# Fitting a minibinder to a GIY-YIG homing endonuclease

How can a small helical protein hold a surface that is mostly polar? This site on a GIY-YIG homing endonuclease from Nostocales mixes acidic and basic side chains with a few nonpolar ones. Covering polar groups strips away their water, so a binder has to offer suitable partners in return.

Target sequence: MNPKKEFNLSYLFRADDNYRIGNSVGFELDSEEAIAAEIQNPWVHVLNKESIQTSRYISFSTAIVIKGGGGSQKFTKKNKIFKVSWEALQQLETDGKIRIYTPEDVAEIISQSSKKKIRKKANDVKAAMEKNGEILIEGQIPGKVIVWAK

Starting binder, 88 residues: SEMSEEDREADRRFHETIPRLQAEVEAMIVQVEAALAAGAGSEEEQARNRRLLRLLRALRRQLGRVDSDNDRELRRLERLVEKFAAEL

Here is the predicted structure of the unmutated complex.
Amino acid sequence: MNPKKEFNLSYLFRADDNYRIGNSVGFELDSEEAIAAEIQNPWVHVLNKESIQTSRYISFSTAIVIKGGGGSQKFTKKNKIFKVSWEALQQLETDGKIRIYTPEDVAEIISQSSKKKIRKKANDVKAAMEKNGEILIEGQIPGKVIVWAK
Amino acid sequence: SEMSEEDREADRRFHETIPRLQAEVEAMIVQVEAALAAGAGSEEEQARNRRLLRLLRALRRQLGRVDSDNDRELRRLERLVEKFAAEL
Repeated sequence: MNPKKEFNLSYLFRADDNYRIGNSVGFELDSEEAIAAEIQNPWVHVLNKESIQTSRYISFSTAIVIKGGGGSQKFTKKNKIFKVSWEALQQLETDGKIRIYTPEDVAEIISQSSKKKIRKKANDVKAAMEKNGEILIEGQIPGKVIVWAK
Repeated sequence: SEMSEEDREADRRFHETIPRLQAEVEAMIVQVEAALAAGAGSEEEQARNRRLLRLLRALRRQLGRVDSDNDRELRRLERLVEKFAAEL
């Protein structure tokens, strides 16, 4: 079973006050920027809320506003939220251009760790992602599939 | 409960592979550092070597952090080490 097919999503959203429409987002898979990124593990990305560090991953949210304070809206002062269709993201993943990580995917990665200390984090990381509606993308999303959400 | 045979095989692969990749990356770092210290090559070659050194150091860091059960990441790192070895 493919867990990603269980998501009934139309779009993923991201706030970025510096985004200019037409630009791509994310580091191309295995590019020099991706290799040099300070954050390489998806669960480290989720747990490192002081994200001045470069990361191999980009966070998106499943909604602009999520009950309890999650969602993309809380990360912008200029109300600059863009979106990408779920269908386009799935096609990009099928084409090998990106990898999509759901809360379940990240939790599965953690739970396979040989280190008990790390395995114990799986539920906490999944819950944090679910609270924020967080989906991670690894790879580059071309600007042509990105539009403003508002 | 009991570690599966697949899990034991992945653990053996990890313990055989990581030291080899670490040694290869360290050797490449030493080689590139020596070339830079000697001022070897054109300005363009020296710039390329500085960039390569940065990437090799990032790979060394990642090799030290990869989890033994993360076979996908291990194979990714192995592929990248092979790529950089070919560039030298």

All structures and binding changes here are computed, with none measured in the lab. Each variant is made from the best design so far, called the incumbent, and compared with it.

## R61W

Problem: In what direction, if any, would R61W move predicted binding?

Solution: Predicted binding stays about level, and the incumbent stands. In binder helix 2, R61 has no steady partner, whereas tryptophan lies against target E38. Elsewhere, contacts with target K115 appear and salt bridges to target D30 and R56 disappear, so gains and losses may cancel.

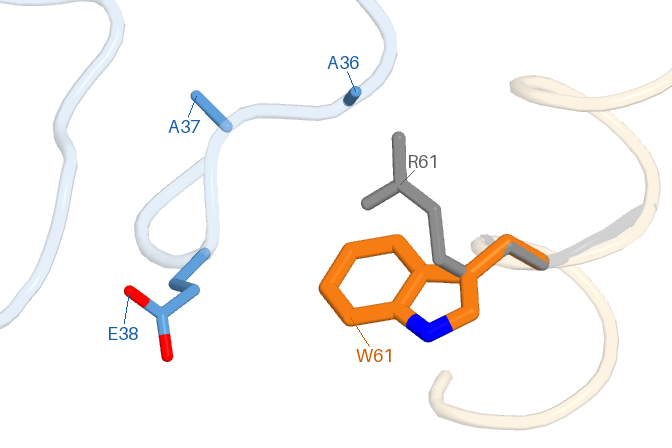
R61W near target A36, A37 and E38, with the old side chain gray, the new one orange and target residues blue. In every panel, a dashed line is a polar contact in that particular model; the text counts only contacts that most of the models share.

## R72K+R76L

Problem: Could R72K+R76L boost predicted binding?

Solution: No, predicted binding falls sharply. In binder helix 3, R72 lies against target R99, while R76 forms a salt bridge with target D30 and touches target R56. Leucine removes both a possible repulsion and a favorable charge pair, and the variant cannot be placed reliably. This pairing does not separate the two substitutions' effects.

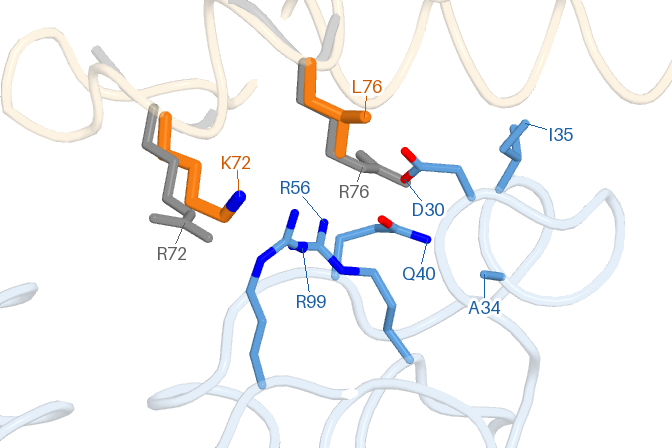
R72K+R76L overlaid on the earlier pose, near target D30, R56 and R99.

## L55Y

Problem: What does L55Y do to predicted complex formation?

Solution: Complex formation is predicted to be strongly disfavored. L55, in binder helix 2, rests against target E32 and I35. Tyrosine yields no dependable bound arrangement, perhaps because its rigid ring is too bulky for that space.

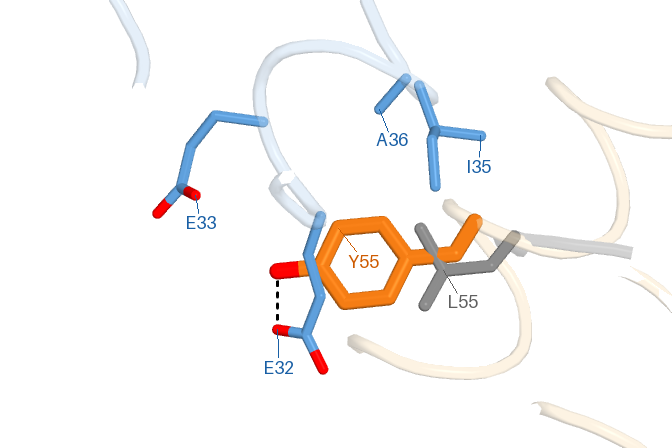
L55Y beside target E32, I35 and A36.

## L55V

Problem: Should I expect L55V to boost binding?

Solution: No, expect a decline. Valine keeps binder position 55 nonpolar, but the binder's placement becomes uncertain. Shorter than leucine and less suited to a helix, it may fail to reach target E32 and I35.

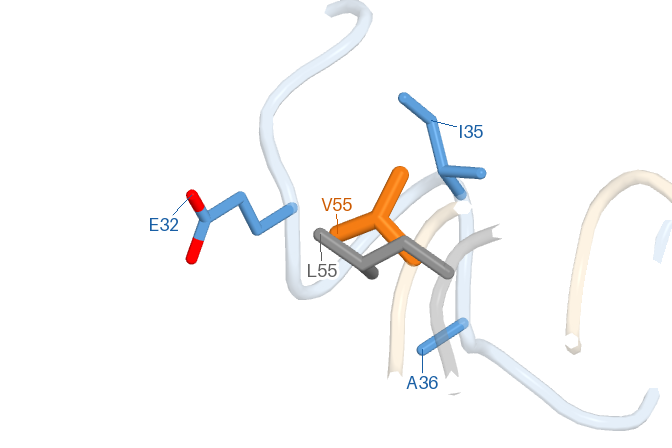
L55V beside target E32, I35 and A36.

## D69L

Problem: How does D69L alter the modelled interaction?

Solution: The modelled interaction is diminished. D69, in the binder loop between helices 2 and 3, touches target Q112 and S113 and hydrogen-bonds to the backbone of target S114. With leucine, no reliable complex emerges. A bulky nonpolar group may sit poorly against this polar stretch.

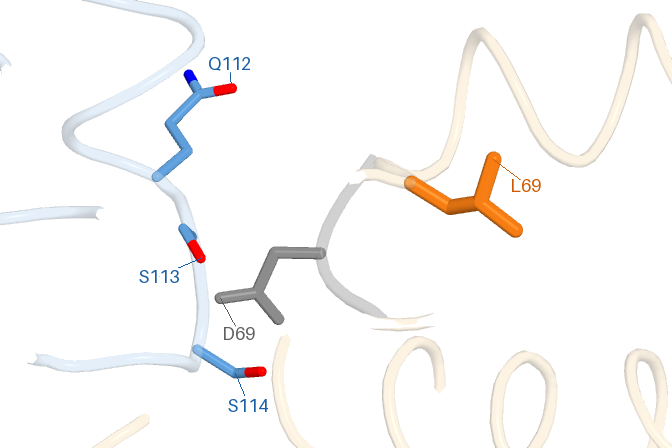
D69L overlaid on the earlier pose, near target Q112, S113 and S114.

## R76A

Problem: Would the R76A variant be expected to lose grip on the target?

Solution: Yes, its predicted grip loosens. Alanine cannot reproduce binder R76's salt bridge to target D30 or its reach to target R56, and the docking becomes uncertain. Those contacts seem to be worth more than any relief from having two arginines close together.

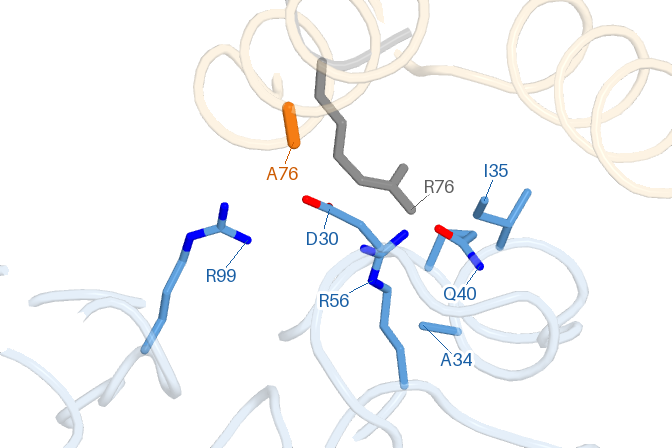
R76A with target D30, I35 and R56.

## A58M

Problem: Which way, if any, would A58M move predicted binding?

Solution: Predicted binding moves steeply downward. A58, in binder helix 2, only grazes target I35 and A36, which might suggest a gap to fill. Yet methionine leaves no trustworthy placement. The small alanine probably lets the helix approach closely.

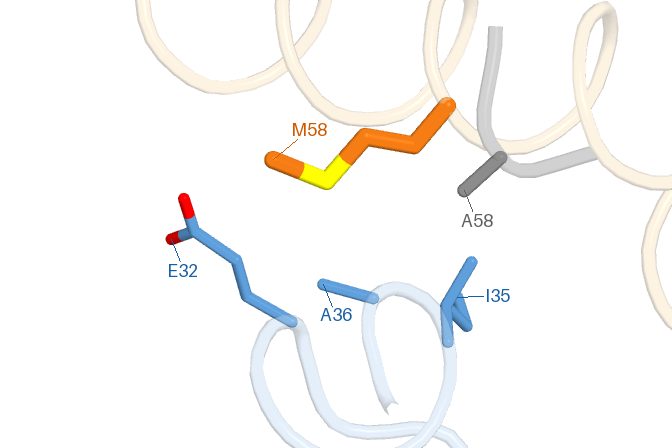
A58M beside target E32, I35 and A36.

## Q62A

Problem: Could Q62A strengthen predicted binding?

Solution: No, binding is predicted to weaken greatly. Q62, in binder helix 2, hydrogen-bonds to the backbone of target I35 and leans on target Q40. Alanine has neither the reach nor the amide, and the variant finds no convincing position. That bond plausibly helps align the helix.

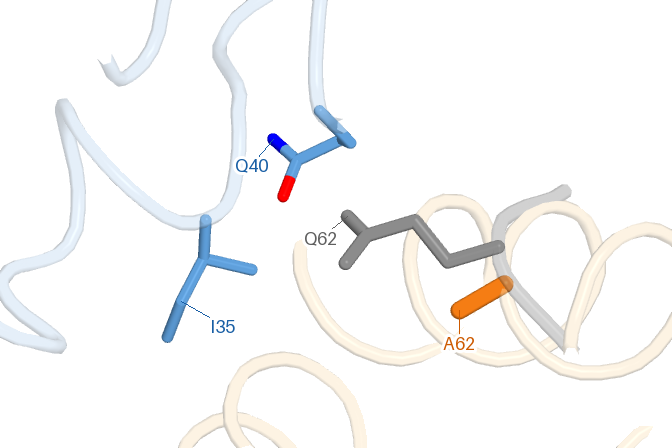
Q62A overlaid on the earlier pose, near target I35 and Q40.

## N70Q

Problem: What is the predicted effect of N70Q on complex formation?

Solution: Complex formation is predicted to be favored, and this variant becomes the incumbent. Binder loop residue N70 brushes target I109, while glutamine has no steady partner, so local contacts do not explain the gain.

The effect may be indirect. Binder D11 gains a salt bridge to target K115, binder R65 meets target E38, and binder D71 hydrogen-bonds to the backbone of target S114.

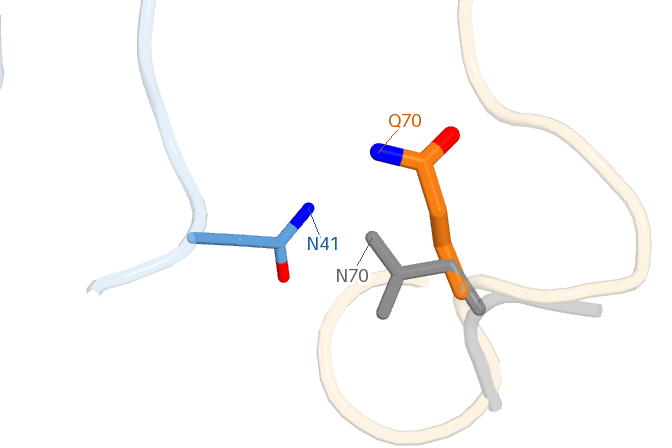
N70Q near target N41, with the old binder overlaid on the new pose.

## R65Y

Problem: Should I expect stronger binding from R65Y?

Solution: No, expect weaker binding. R65, in binder helix 2, lies against target E38 and hydrogen-bonds to its backbone, whereas tyrosine makes no lasting contact. The binder shifts, gaining contacts with target E32 and I35 but losing helix 1's links to target K115 and R119. A stiff ring may be unable to follow arginine's flexible path to the backbone.

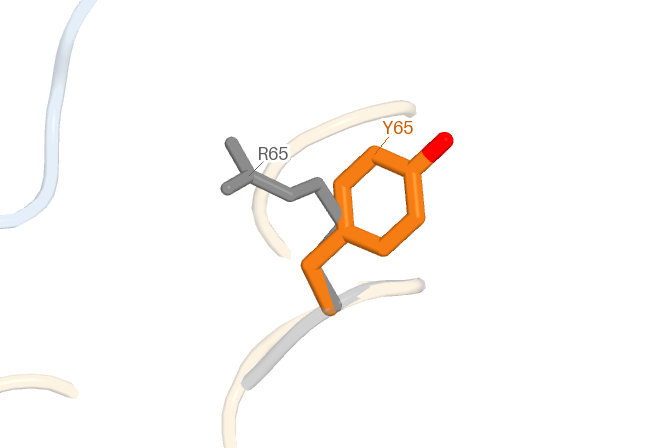
R65Y, with the old binder overlaid on the new pose.

## L55Q+K83E

Problem: How does L55Q+K83E change the computed interaction?

Solution: The computed interaction is greatly diminished. In the incumbent, L55 touches target E32, and K83 in helix 3 forms a salt bridge with target D30. The variant has no reliable placement. Turning that charge pair into two neighboring acids is a plausible cause, though neither substitution is tested alone.

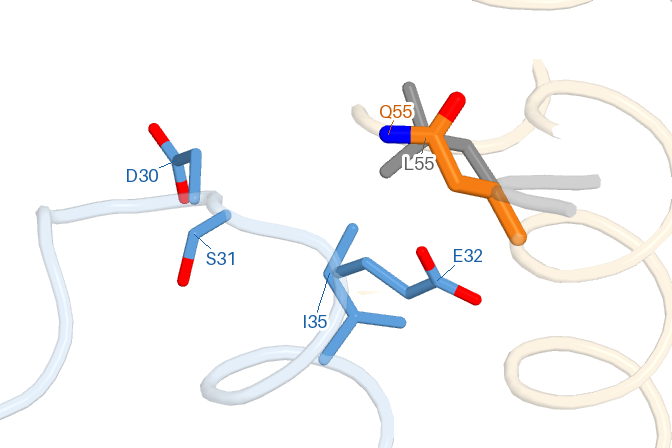
The L55Q substitution beside target D30, E32 and I35.

## Q70K

Problem: Would Q70K loosen the binder's predicted grip?

Solution: Yes, the grip is predicted to loosen. Binder Q70 has no steady partner, and lysine at this loop position only skims target N41. Binder D69 gains a salt bridge to target K115, while binder L80 loses contact with target D30. These mixed changes do not clearly explain the decline.

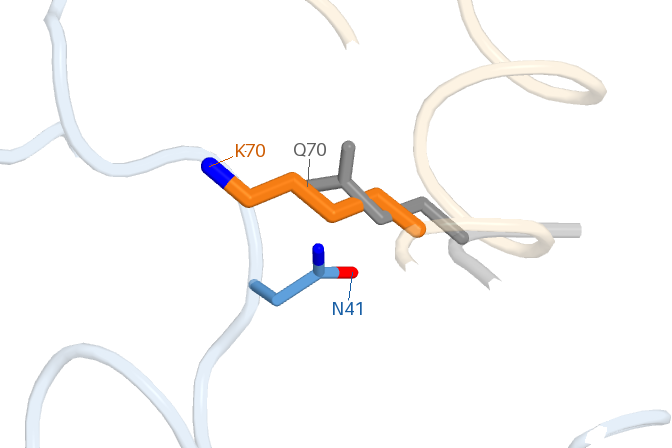
Q70K near target N41.

## R72K

Problem: In what direction, if any, would R72K alone move predicted binding?

Solution: Predicted binding moves downward. In this incumbent, R72 hydrogen-bonds to target Y101 and rests on target I109. Lysine holds neither contact, and the binder shifts, adding contacts at target E32 and I35 while losing links to target K115 and R119. Since the charge is unchanged, arginine's reach and broad hydrogen-bonding tip probably matter.

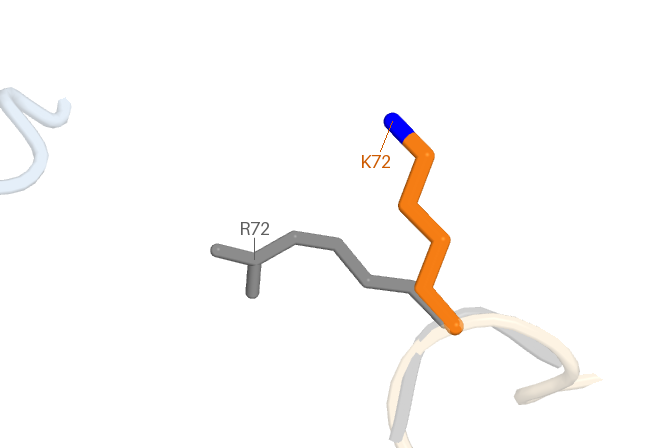
R72K, with the old binder overlaid on the new pose.

## R65H+R76A

Problem: Could R65H+R76A raise predicted affinity?

Solution: No, predicted affinity drops sharply. Binder R65 hydrogen-bonds to the backbone of target E38, while binder R76 now bonds to target Q40 and touches target R56. Shortening both may remove supports from two helices at once, and no dependable complex results. R76A is unfavorable alone in the starting design, but the share due to R65H is unknown.

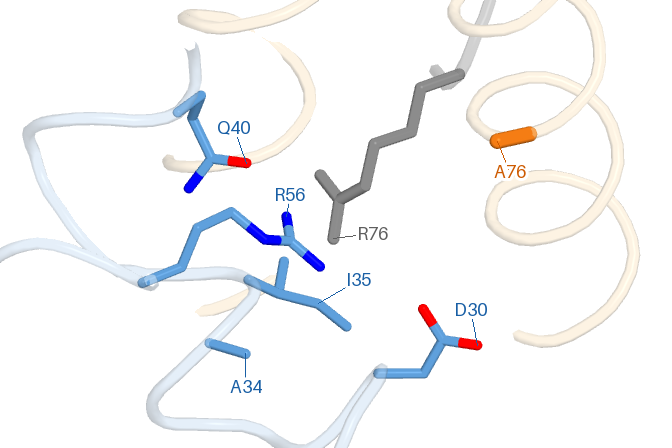
The R76A substitution with target D30, Q40 and R56.

## D69A

Problem: What outcome is predicted for complex formation with D69A?

Solution: Complex formation is predicted to be favored, so D69A joins N70Q in the incumbent. Beforehand, binder D69 touches target K115 and I118 and forms a salt bridge with target K117. Alanine instead sits against target Q112. The binder shifts, bringing its R51 and L55 onto target E32 and I35, respectively, while losing helix 1's links to target K115 and R119.

Similar shifts accompany the unfavorable R65Y and R72K, so the movement alone cannot explain the gain. Alanine may let the loop settle where leucine is too large, although D69L is tested in a different background.

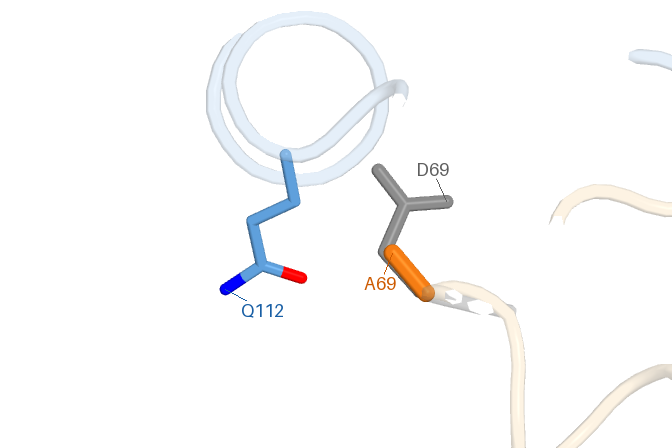
D69A near target Q112, with the old binder overlaid on the new pose.

## L55Q+R76Y

Problem: Should I expect L55Q+R76Y to boost binding?

Solution: Yes, a boost is predicted, and both substitutions enter the incumbent. Binder Q55 keeps leucine's contacts with target E32 and I35 and adds a hydrogen bond to the backbone of target D30. Binder Y76 trades the salt bridge with target D30 for a hydrogen bond and still lies against target R56, now without a like charge.

The pose shifts again. Binder E6 and D11 regain salt bridges to target R119 and K115, binder R54 replaces R51 against target E32, and binder L59 leaves target I35. Neutral hydrogen-bonding groups may suit this patch of mixed charge, but neither substitution can be credited alone.

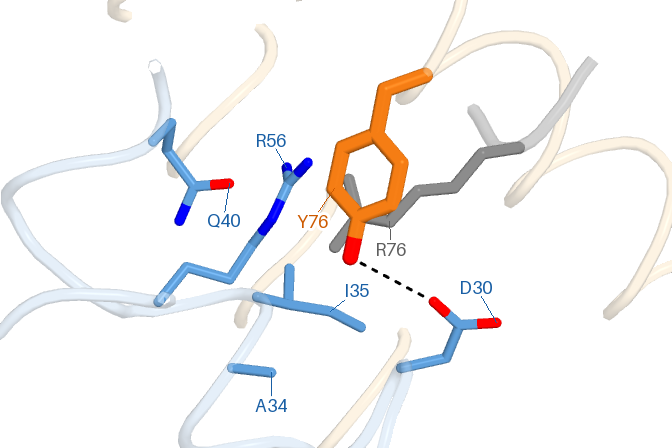
The R76Y substitution with target D30, Q40 and R56.

## M3E

Problem: How does M3E alter the predicted interaction?

Solution: The predicted interaction is essentially unaltered, and the incumbent stays. M3, in the binder's N-terminal loop, has no steady contact. Glutamate forms a salt bridge with target K116, and contacts with target K115 and Q40 appear elsewhere. A charge pair near a flexible chain end may barely repay the cost of ordering it and displacing water.

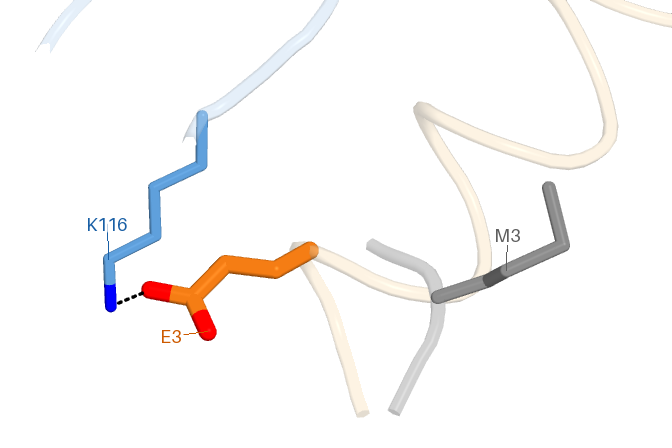
M3E near target K116, with the old binder overlaid on the new pose.

## L55Q+D69A+N70Q+R76Y

The best design carries these four substitutions. It is predicted to bind far better than the starting binder, and its interface is modelled with confidence.

Final sequence: SEMSEEDREADRRFHETIPRLQAEVEAMIVQVEAALAAGAGSEEEQARNRRLLRQLRALRRQLGRVDSAQDRELRYLERLVEKFAAEL

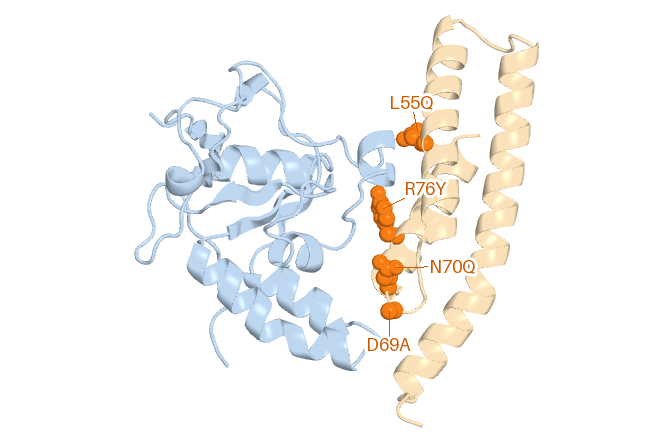
The final complex, with the target pale blue, the binder pale orange and the side chains that differ from the start as orange spheres.

What does this target want from a binder? The predictions favor nonpolar cover for target I35, supplied by binder A58, L80 and F84, bordered by hydrogen bonds. Binder Q62 bonds to the backbone of target I35 and A37. Around target D30, the favored combination is the neutral, polar pair of binder Q55 and Y76, together with a positive K83.

They also favor arginine at binder position 72, which hydrogen-bonds to target Y57 and Y101 and rests against target P42 and I109. In the binder loop, a small alanine at 69 and glutamine at 70 fare best among those tried, possibly through indirect effects. Complementary charges complete the modelled interface, pairing binder E6, D11 and R54 with target R119, K115 and E32, respectively.

In the binder, the predictions disfavor extra bulk at 58, leucine at 69, tyrosine or valine at 55, alanine at 62 or 76, tyrosine at 65, and lysine at 70 or 72. Charge reversal at 83 is suspect, though untested alone. An added contact need not improve predicted binding, so each substitution is best judged by what happens across the whole interface.